Interviewer: The target is a DUF1934-containing protein from Fructilactobacillus florum: MIEKNATIPVQVKLTTTVTQQGDTTTHHFVETGQLGQIQGTWYLRFQETTGHQTVPVSFRFDNQKQVRLLRNGENRLNFLFRDQAETENQYRTPFGLVKLQLKTQALHLDFDVEAAVGAFEVCYQLRQGGDPVGDYQIKLQFNS

The starting nanobody, numbered sequentially along its chain, is: EVQLVESGGGLVQAGGSLRLSCVASGIDVEDYILAWYRQPPGNERDWVATILDDDTNYADSVKGRFTVSRDNAKNTLYLQMNSLEPEDTATYYCWDFFFKIWGQGTLVTVSS

Structure prediction before any mutation:
């Protein structure tokens, strides 16, 4: 059976936590998104809305140990999370490209594909040129 | 309104090459999950390739012969098809994951 182009609307709850120099900030988003599979690969697409700004966000769930995040806000982030690994990632700012070292410390992914329900959690660190930038956590939940 | 318009199809001999274009409006191709599908005569649409940002995935039948790329300034997605075979004969479509929009397609015929 070929599941071509089937996507369904889901409610998305996103919590992001940033810790920099002892200061911790948490953001919460509740949005409607689209969940679907393209030839065995699961994608979740939604838009973050904050005030008058809308930011497209895409997750690609490669497997239980690897997830990609694209977020195109004021800065364009394209992060690869690979469990227990370090990846080199770039983000685009209005003032140029910045190279970041991303160390994935913990990654959990739990999909129930029949119920269209899932959870993703990642804890990671960013460094620029070897210098610490911060510690991050993403908690993502979605349901139909 | 989101629209996708394919072009570049035609008749080509086996072993030849062809580049298809998908011009988008209403979305920025760099921010969306986009795909190429193809429908051989008398058959269902089959997945060919998917692109998210710079990451591409391909069907096994086209891997090594087809390449997806984009030009953000022209808001256009490309499918470069090399080493074409008669089995590649199909109408080729681009598709958007989020809005579930199809283009109208462009016909590729590969002759022996």
């Amino acid at each position: 059976m070929i599941e071509k182009n089937a996507t369904i609307p889901v409610q998305v709850k996103l919590t992001t936590t940033v810790t920099q120099q002892g200061d911790t900030t948490t953001h919460h988003f509740v949005e409607t998104g689209q969940l679907g599979q393209i030839q065995g690969t699961w994608y979740l697409r939604f838009q973050e809305t904050t005030g008058h700004q809308t930011v497209p966000v895409s997750f690609r769930f490669d497997n239980q140990k690897q997830v990609r995040l694209l977020r195109n806000g004021e800065n364009r982030l394209n992060f690869l999370f690979r469990d227990q690994a370090e990846t080199e990632n770039q983000y685009r700012t209005p003032f140029g490209l910045v190279k970041l070292q991303l160390k994935t410390q913990a990654l959990h992914l739990d999909f129930d594909v029949e119920a269209a329900v899932g959870a993703f959690e990642v804890c990671y660190q960013l460094r620029q040129g070897g210098d610490p930038v911060g510690d991050y956590q993403i908690k993502l939940q979605f349901n139909s | 309104e989101v629209q996708l318009v394919e072009s570049g199809g035609g008749l080509v001999q086996a072993g030849g090459s062809l580049r298809l274009s998908c011009v988008a409006s209403g979305i920025d191709v760099e921010d969306y999950i986009l795909a190429w599908y193809r429908q051989p005569p008398g058959n269902e649409r089959d997945w060919v390739a998917t692109i998210l940002d710079d990451d591409t995935n391909y069907a096994d039948s086209v891997k090594g012969r087809f390449t997806v790329s984009r030009d953000n300034a022209k808001n256009t997605l490309y499918l470069q098809m090399n080493s074409l075979e008669p089995e590649d004969t199909a109408t080729y479509y681009c598709w958007d994951f989020f809005f579930k929009i199809w283009g109208q397609g462009t016909l590729v015929t590969v002759s022996s």

Designer: All the structures and binding effects here are computed, not measured.

Interviewer: Binder I33 in CDR1 rests on target Y43. Binder D53 in CDR2 touches target L70, hydrogen-bonds to N78 and forms a salt bridge with R76. Assume I33L+D53S is introduced. Is binding predicted to drop?

Designer: Yes, it's predicted to drop sharply. L33 adds contact with target I38, and S53 still reaches L70 and N78, but its salt bridge is gone. Removing an acid beside an arginine may be the cost, though the leucine could contribute.

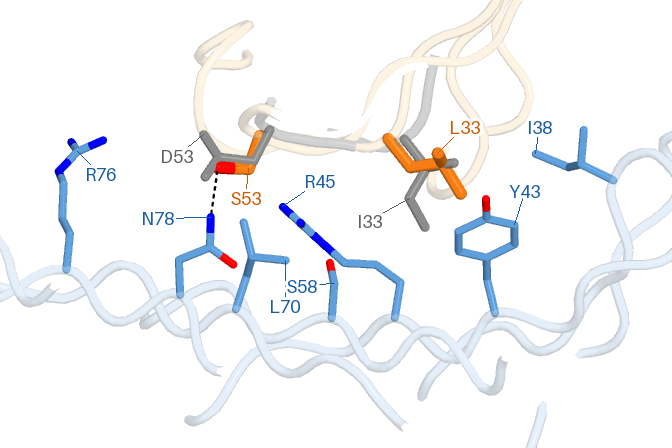
I33L+D53S near target Y43, R76 and N78, with old side chains gray, new ones orange and target residues blue. In every panel, a dashed line is a polar contact in that particular model; the text goes by what most predictions agree on, which may be fewer bonds.

Interviewer: Binder D31 in CDR1 hydrogen-bonds to target N72 and, like D53, pairs with target R76. What's the likely effect of D31T+D53N?

Designer: Likely a large loss in binding. T31 touches target P56 and N72 and makes a backbone hydrogen bond with R45, while N53 keeps only target L70. Neither neutral side chain can balance R76's charge, which probably matters.

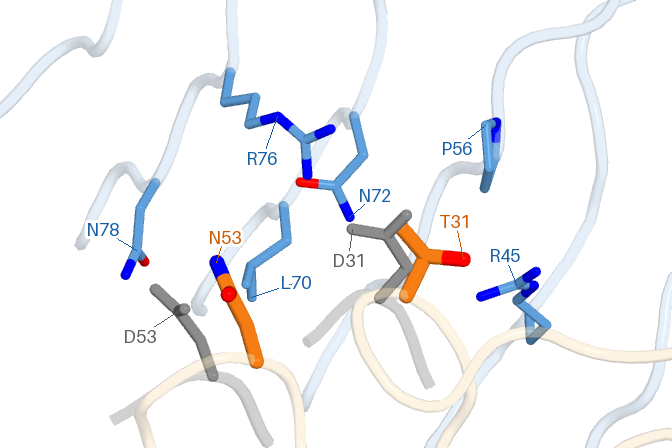
D31T+D53N beside target P56, L70, N72 and R76.

Interviewer: Binder L52 in CDR2 lies against target S58 and L70. F97 in CDR3 covers a target patch that includes T7, G36, I38 and Y43. Is L52H+F97S an upgrade over the start?

Designer: No, it's a severe predicted downgrade. The mutant can't be placed reliably on the target, so its contacts are unknown. Trading hydrophobic side chains for polar ones plausibly leaves too little to hold it there.

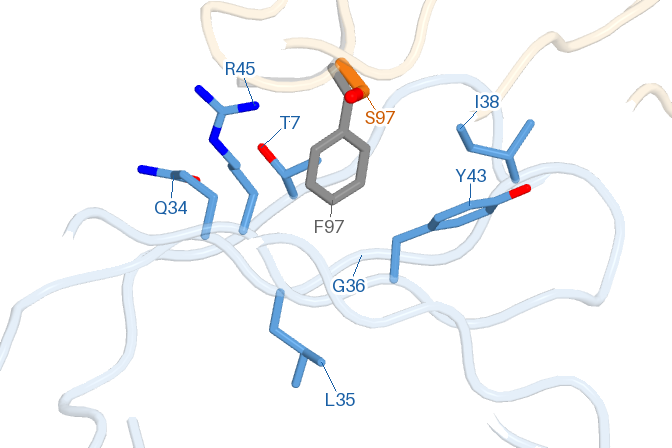
F97S laid onto the starting pose, near target T7, G36, I38 and Y43.

Interviewer: Binder I33 touches target Y43, and F97's patch extends to target Q34, L35 and R45. Is I33V+F97L predicted to bind worse than the start?

Designer: No, it's predicted to bind better, and it becomes the working design. V33 keeps target Y43, while L97 keeps T7, G36, I38 and Y43. Binder L52 and F98 now reach Y43 too, so the smaller hydrophobic pair may let its neighbors settle closer.

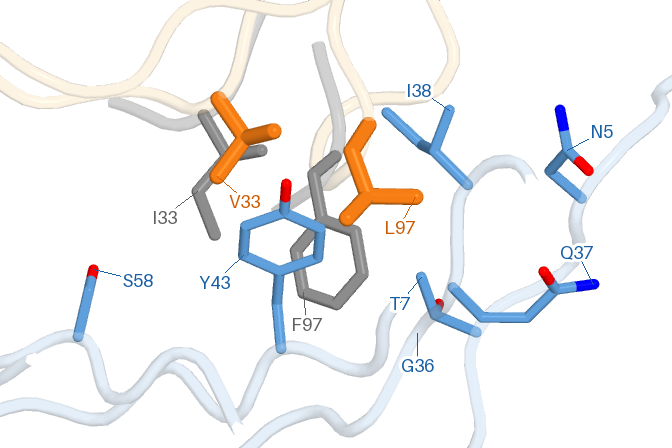
I33V+F97L against target T7, G36, I38 and Y43.

Interviewer: Binder D31 and D53 still pair with target R76. D31S+D53W: good idea or bad idea for binding?

Designer: Predicted binding drops steeply, so a bad idea. S31 preserves the hydrogen bonds to target R45 and N72, and W53 lies on target L70 and N78. Binder D28 picks up R76, but that apparently can't replace the lost salt bridges.

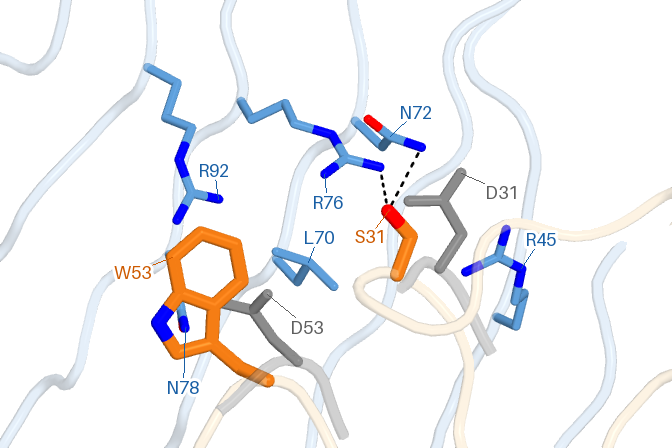
D31S+D53W among target L70, N72, R76 and N78.

Interviewer: Binder D31 engages target R45, N72 and R76, while A35 in CDR1 only grazes target I38. With D31L+A35D, is binding predicted to drop?

Designer: Yes, it's predicted to fall a long way, and no dependable binding geometry emerges. Leucine can't reproduce aspartate's polar interactions, and a charge at position 35 may sit badly beside a hydrophobic surface.

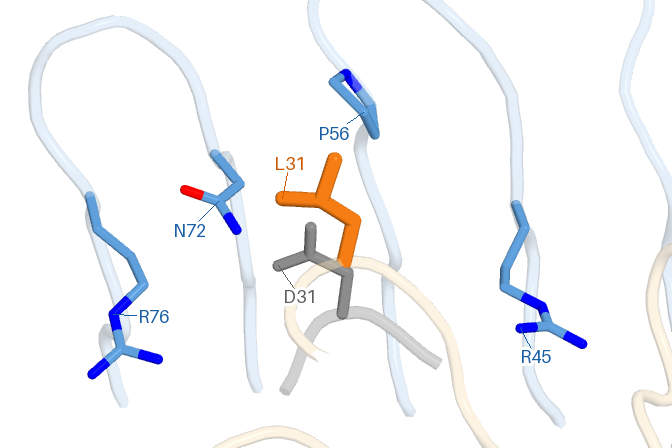
D31L with target R45, P56, N72 and R76.

Interviewer: Binder Y32 in CDR1 leans on target R45 and hydrogen-bonds to it. D55 in CDR2 forms salt bridges with target R60 and R68. What's the likely effect of Y32W+D55Q?

Designer: Likely a large loss in binding. W32 touches target R45 without the hydrogen bond, and Q55 touches target R68 and hydrogen-bonds to N78, with no salt bridges. Those losses might matter together, but the contacts don't establish a cause.

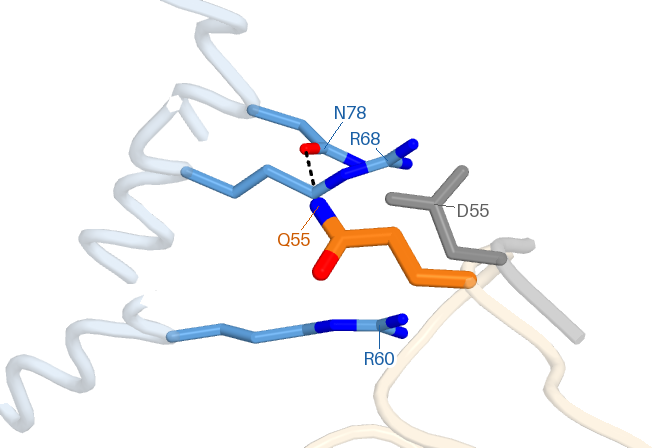
D55Q near target R60, R68 and N78.

Interviewer: Binder L52 touches target Y43 and L70, while N57 in CDR2 has no lasting contact. Is L52F+N57E an upgrade over the working design?

Designer: Yes, it's a predicted upgrade, and both substitutions are kept. F52 spreads over target Y43, S58, R60, R68 and L70, while E57 just brushes target T41. The broader ring could help, as could extra negative charge near the arginines.

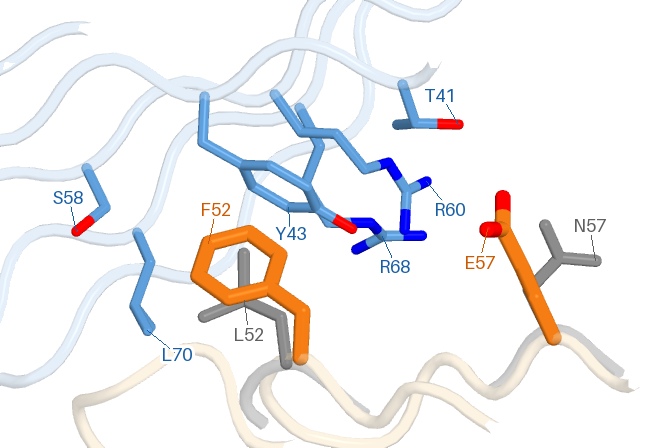
L52F+N57E with target T41, Y43, R60, R68 and L70.

Interviewer: Binder T50 in CDR2 skims target I38 and Y43. F98 in CDR3 nestles against target T7, Q34, Y43 and R45. Is T50Y+F98D worse at binding than the working design?

Designer: Yes, it's predicted to be far worse. Y50 meets target I38, and D98 forms a salt bridge with target R45 but loses the rest of its patch. A charge pair seems a poor replacement for the ring's packing.

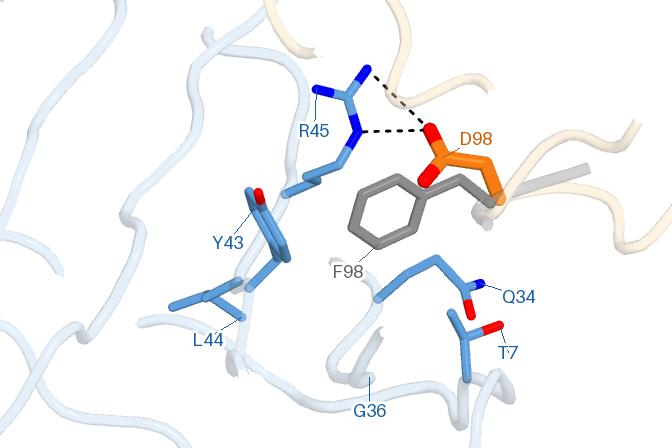
F98D beside target T7, Q34, Y43 and R45.

Interviewer: Binder V33 and L97 share target Y43, and L97 also touches target A6, T7, G36 and I38. V33Y+L97Y: good idea or bad?

Designer: Bad by this prediction, with much weaker binding and no trustworthy placement. The tyrosines may be too bulky to share that space.

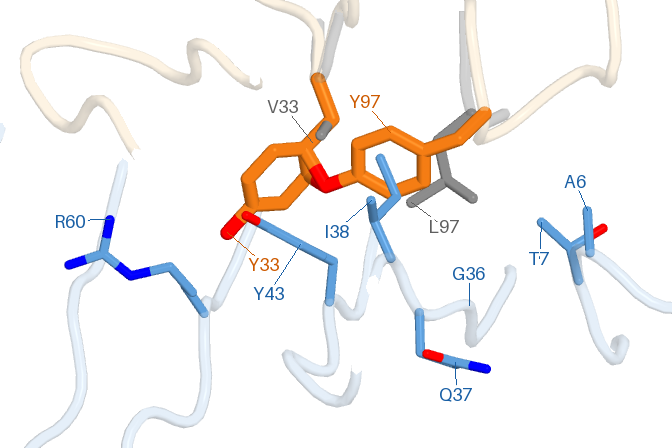
V33Y+L97Y laid onto the working design's pose, near target T7, G36, I38 and Y43.

Interviewer: Binder L97 and F98 together cover the target strands around I38 and Y43. Suppose L97S+F98S is introduced. Is binding predicted to drop?

Designer: Yes, a large drop is predicted. Both serines hydrogen-bond to target R45, but the broad hydrophobic contact disappears, and binder D31 loses its salt bridge to target R76. Small polar side chains probably can't anchor this loop.

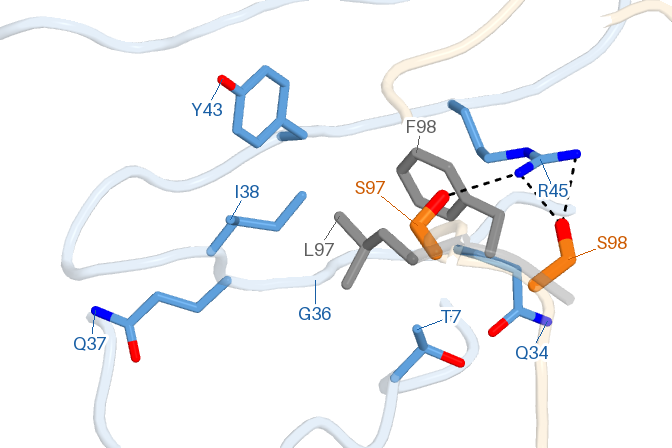
L97S+F98S near target I38, Y43 and R45.

Interviewer: Binder D55 pairs with target R60 and R68, and F98 contacts target T7, Q34, Y43 and R45. What's the likely effect of D55A+F98W?

Designer: Likely no real change, so the working design stays. W98 keeps that patch and adds target L44. A55 touches target R68 without salt bridges, while binder D54 now pairs with R68. The neighboring acid or the larger ring may compensate.

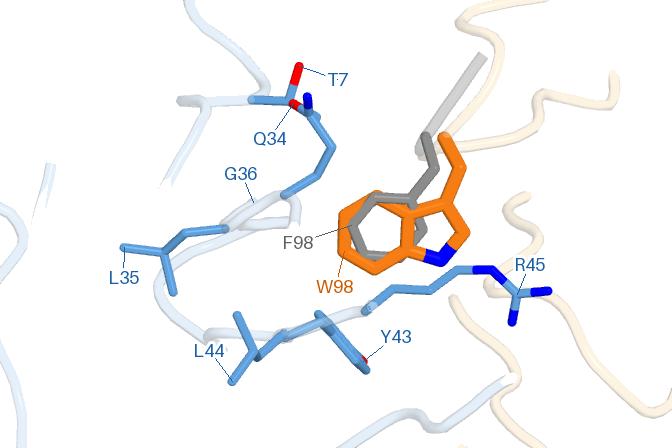
F98W against target T7, Q34, Y43, L44 and R45.

Interviewer: Binder V33 and F98 both lie against target Y43. Is V33K+F98D an upgrade?

Designer: No, it's a major predicted downgrade, and how the mutant would sit is uncertain. Burying charges against that aromatic ring is probably costly, because they must shed water.

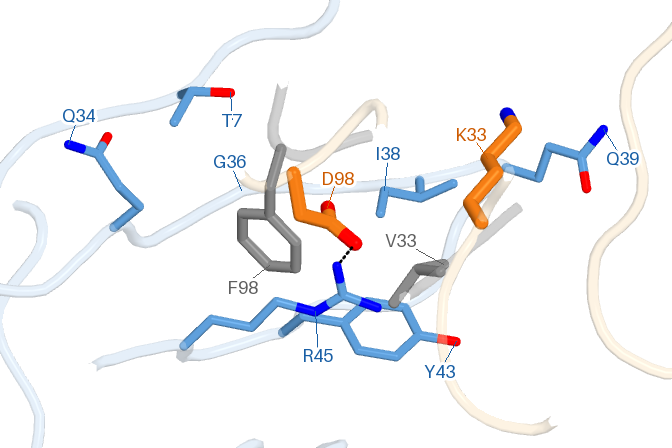
V33K+F98D with target I38, Y43 and R45.

Interviewer: Binder D54 in CDR2 and F99 in CDR3 make no consistent target contact. Is D54E+F99N worse at binding than the working design?

Designer: No, it's predicted to be better, and both substitutions carry forward. E54 forms a salt bridge with target R68, as binder D53 now does, and binder E57 hydrogen-bonds to target T41. Glutamate's longer reach may help. N99 stays off the target, so contacts don't explain any part it plays.

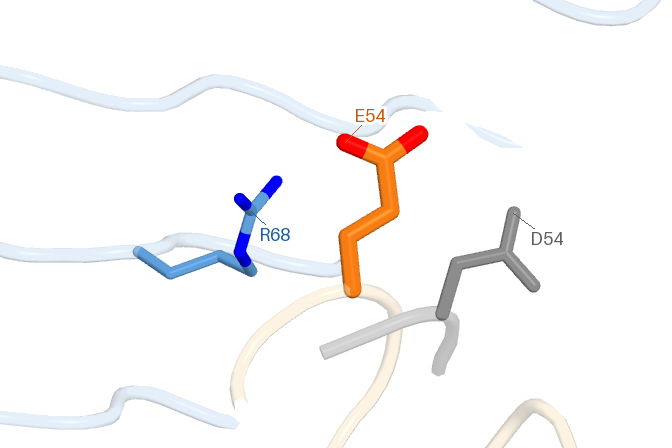
D54E beside target R68.

Interviewer: Binder V33 touches target Y43, and F52 spans target Y43, S58, R60, R68 and L70. V33Y+F52D: good idea or bad?

Designer: Bad, since predicted binding drops. Y33 adds target S58, but D52 keeps only target R60, now as a salt bridge, and binder D53 loses its pairing with target R76. The new charge pair probably doesn't repay the lost packing.

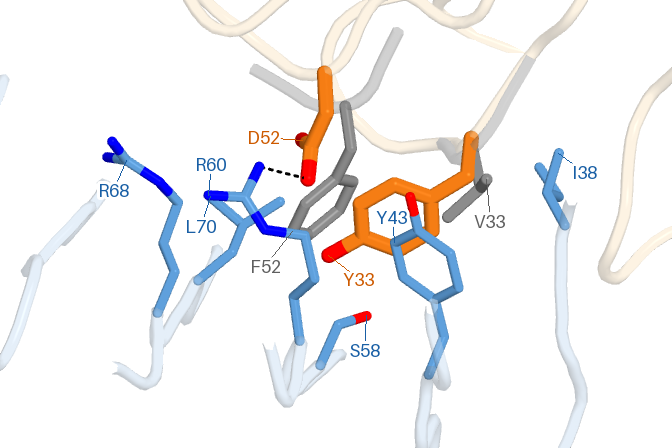
V33Y+F52D among target Y43, S58, R60 and L70.

Interviewer: Binder T50 only skims target I38 and Y43, while F98 covers target T7, Q34, Y43, L44 and R45. Assuming T50L+F98D, is binding predicted to drop?

Designer: Yes, it's predicted to drop heavily. L50 rests on target I38, D98 again holds only target R45, and binder Y32 loses its grip on that arginine. The same outcome with different partner substitutions points toward F98D, though it never appears alone.

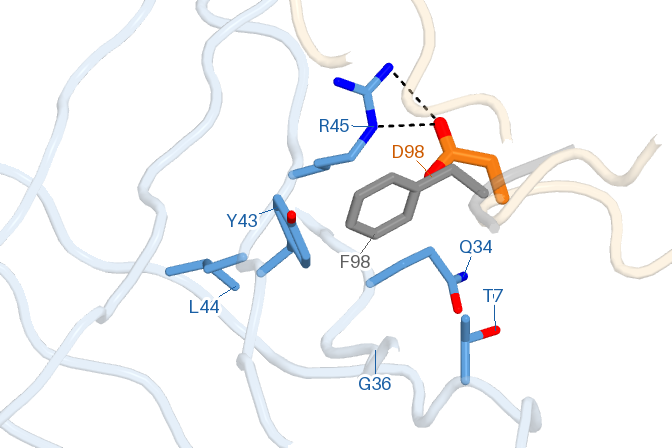
F98D near target Q34, Y43, L44 and R45.

Interviewer: Binder Y32 hydrogen-bonds to target R45, and F52 stretches from target Y43 to R68 and L70. What's the likely effect of Y32W+F52L?

Designer: Likely little change in binding, and the working design stands. W32 touches target R45 without the hydrogen bond, and L52 keeps just target Y43 and L70. So neither that bond nor the ring at 52 looks essential, and the earlier gain from L52F+N57E can't simply be credited to phenylalanine.

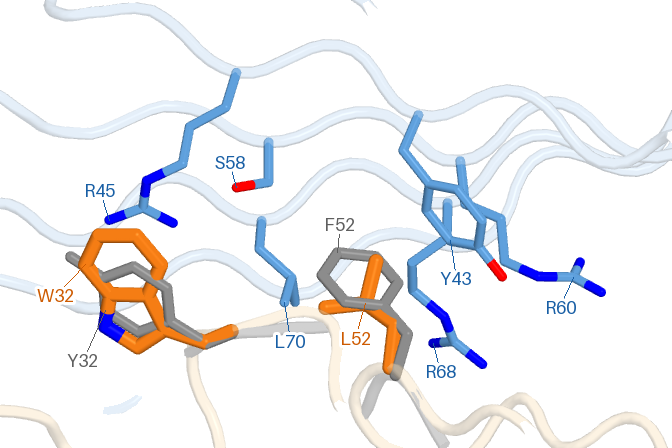
Y32W+F52L with target Y43, R45 and L70.

Interviewer: Binder E57 hydrogen-bonds to target T41 and pairs with R60, and F98 fills its patch around target Y43. Is E57Q+F98L an upgrade?

Designer: No, it's a large predicted downgrade. Q57 only grazes target T41 and Y43, and L98 retains just target Q34 and R45. The lost charge, the lost ring or both could be responsible.

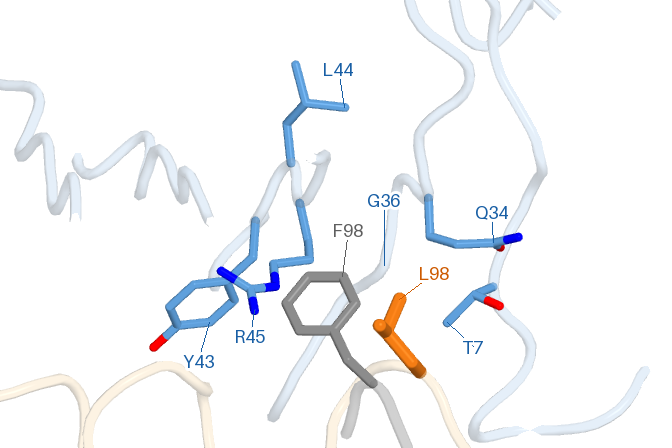
F98L beside target T7, Q34, Y43 and R45.

Interviewer: Which design comes out best?

Designer: The one carrying I33V+L52F+D54E+N57E+F97L+F99N, which has a confidently modelled interface and is predicted to bind far better than the start: EVQLVESGGGLVQAGGSLRLSCVASGIDVEDYVLAWYRQPPGNERDWVATIFDEDTEYADSVKGRFTVSRDNAKNTLYLQMNSLEPEDTATYYCWDLFNKIWGQGTLVTVSS

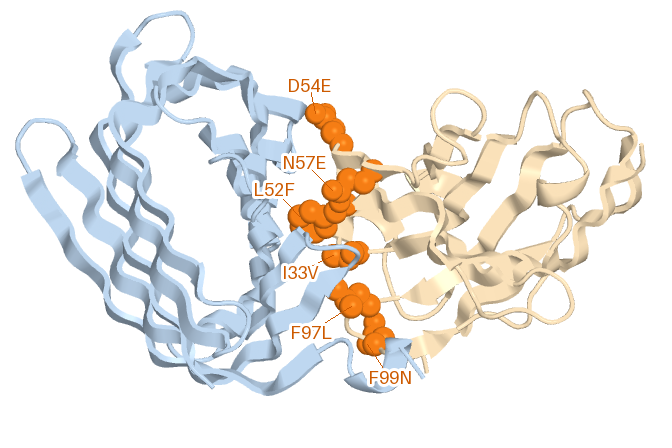
The whole final complex, with the target pale blue, the binder pale orange and side chains that differ from the start as orange spheres.

Interviewer: What does this target want from a binder?

Designer: The predictions favor a hydrophobic center with acids alongside, though the substitutions come in pairs, so each position's role is inferred. Around target I38 and Y43, they favor compact aliphatic side chains at binder 33 and 97, phenylalanine or leucine at 52, and an aromatic ring at 98. Binder W47 in the framework adds contact with target I38 and Q39, and an aromatic at binder 32 lies against target R45.

Facing target R60, R68, R76 and R92, they favor an acidic binder surface made of E30, D31, D53, E54, D55 and E57, with D55 replaceable in at least one pairing. They disfavor removing the acids at binder 31 and 53, crowding 33 and 97 with tyrosines, and putting small polar or charged side chains in the hydrophobic center, even where these gain a hydrogen bond or salt bridge.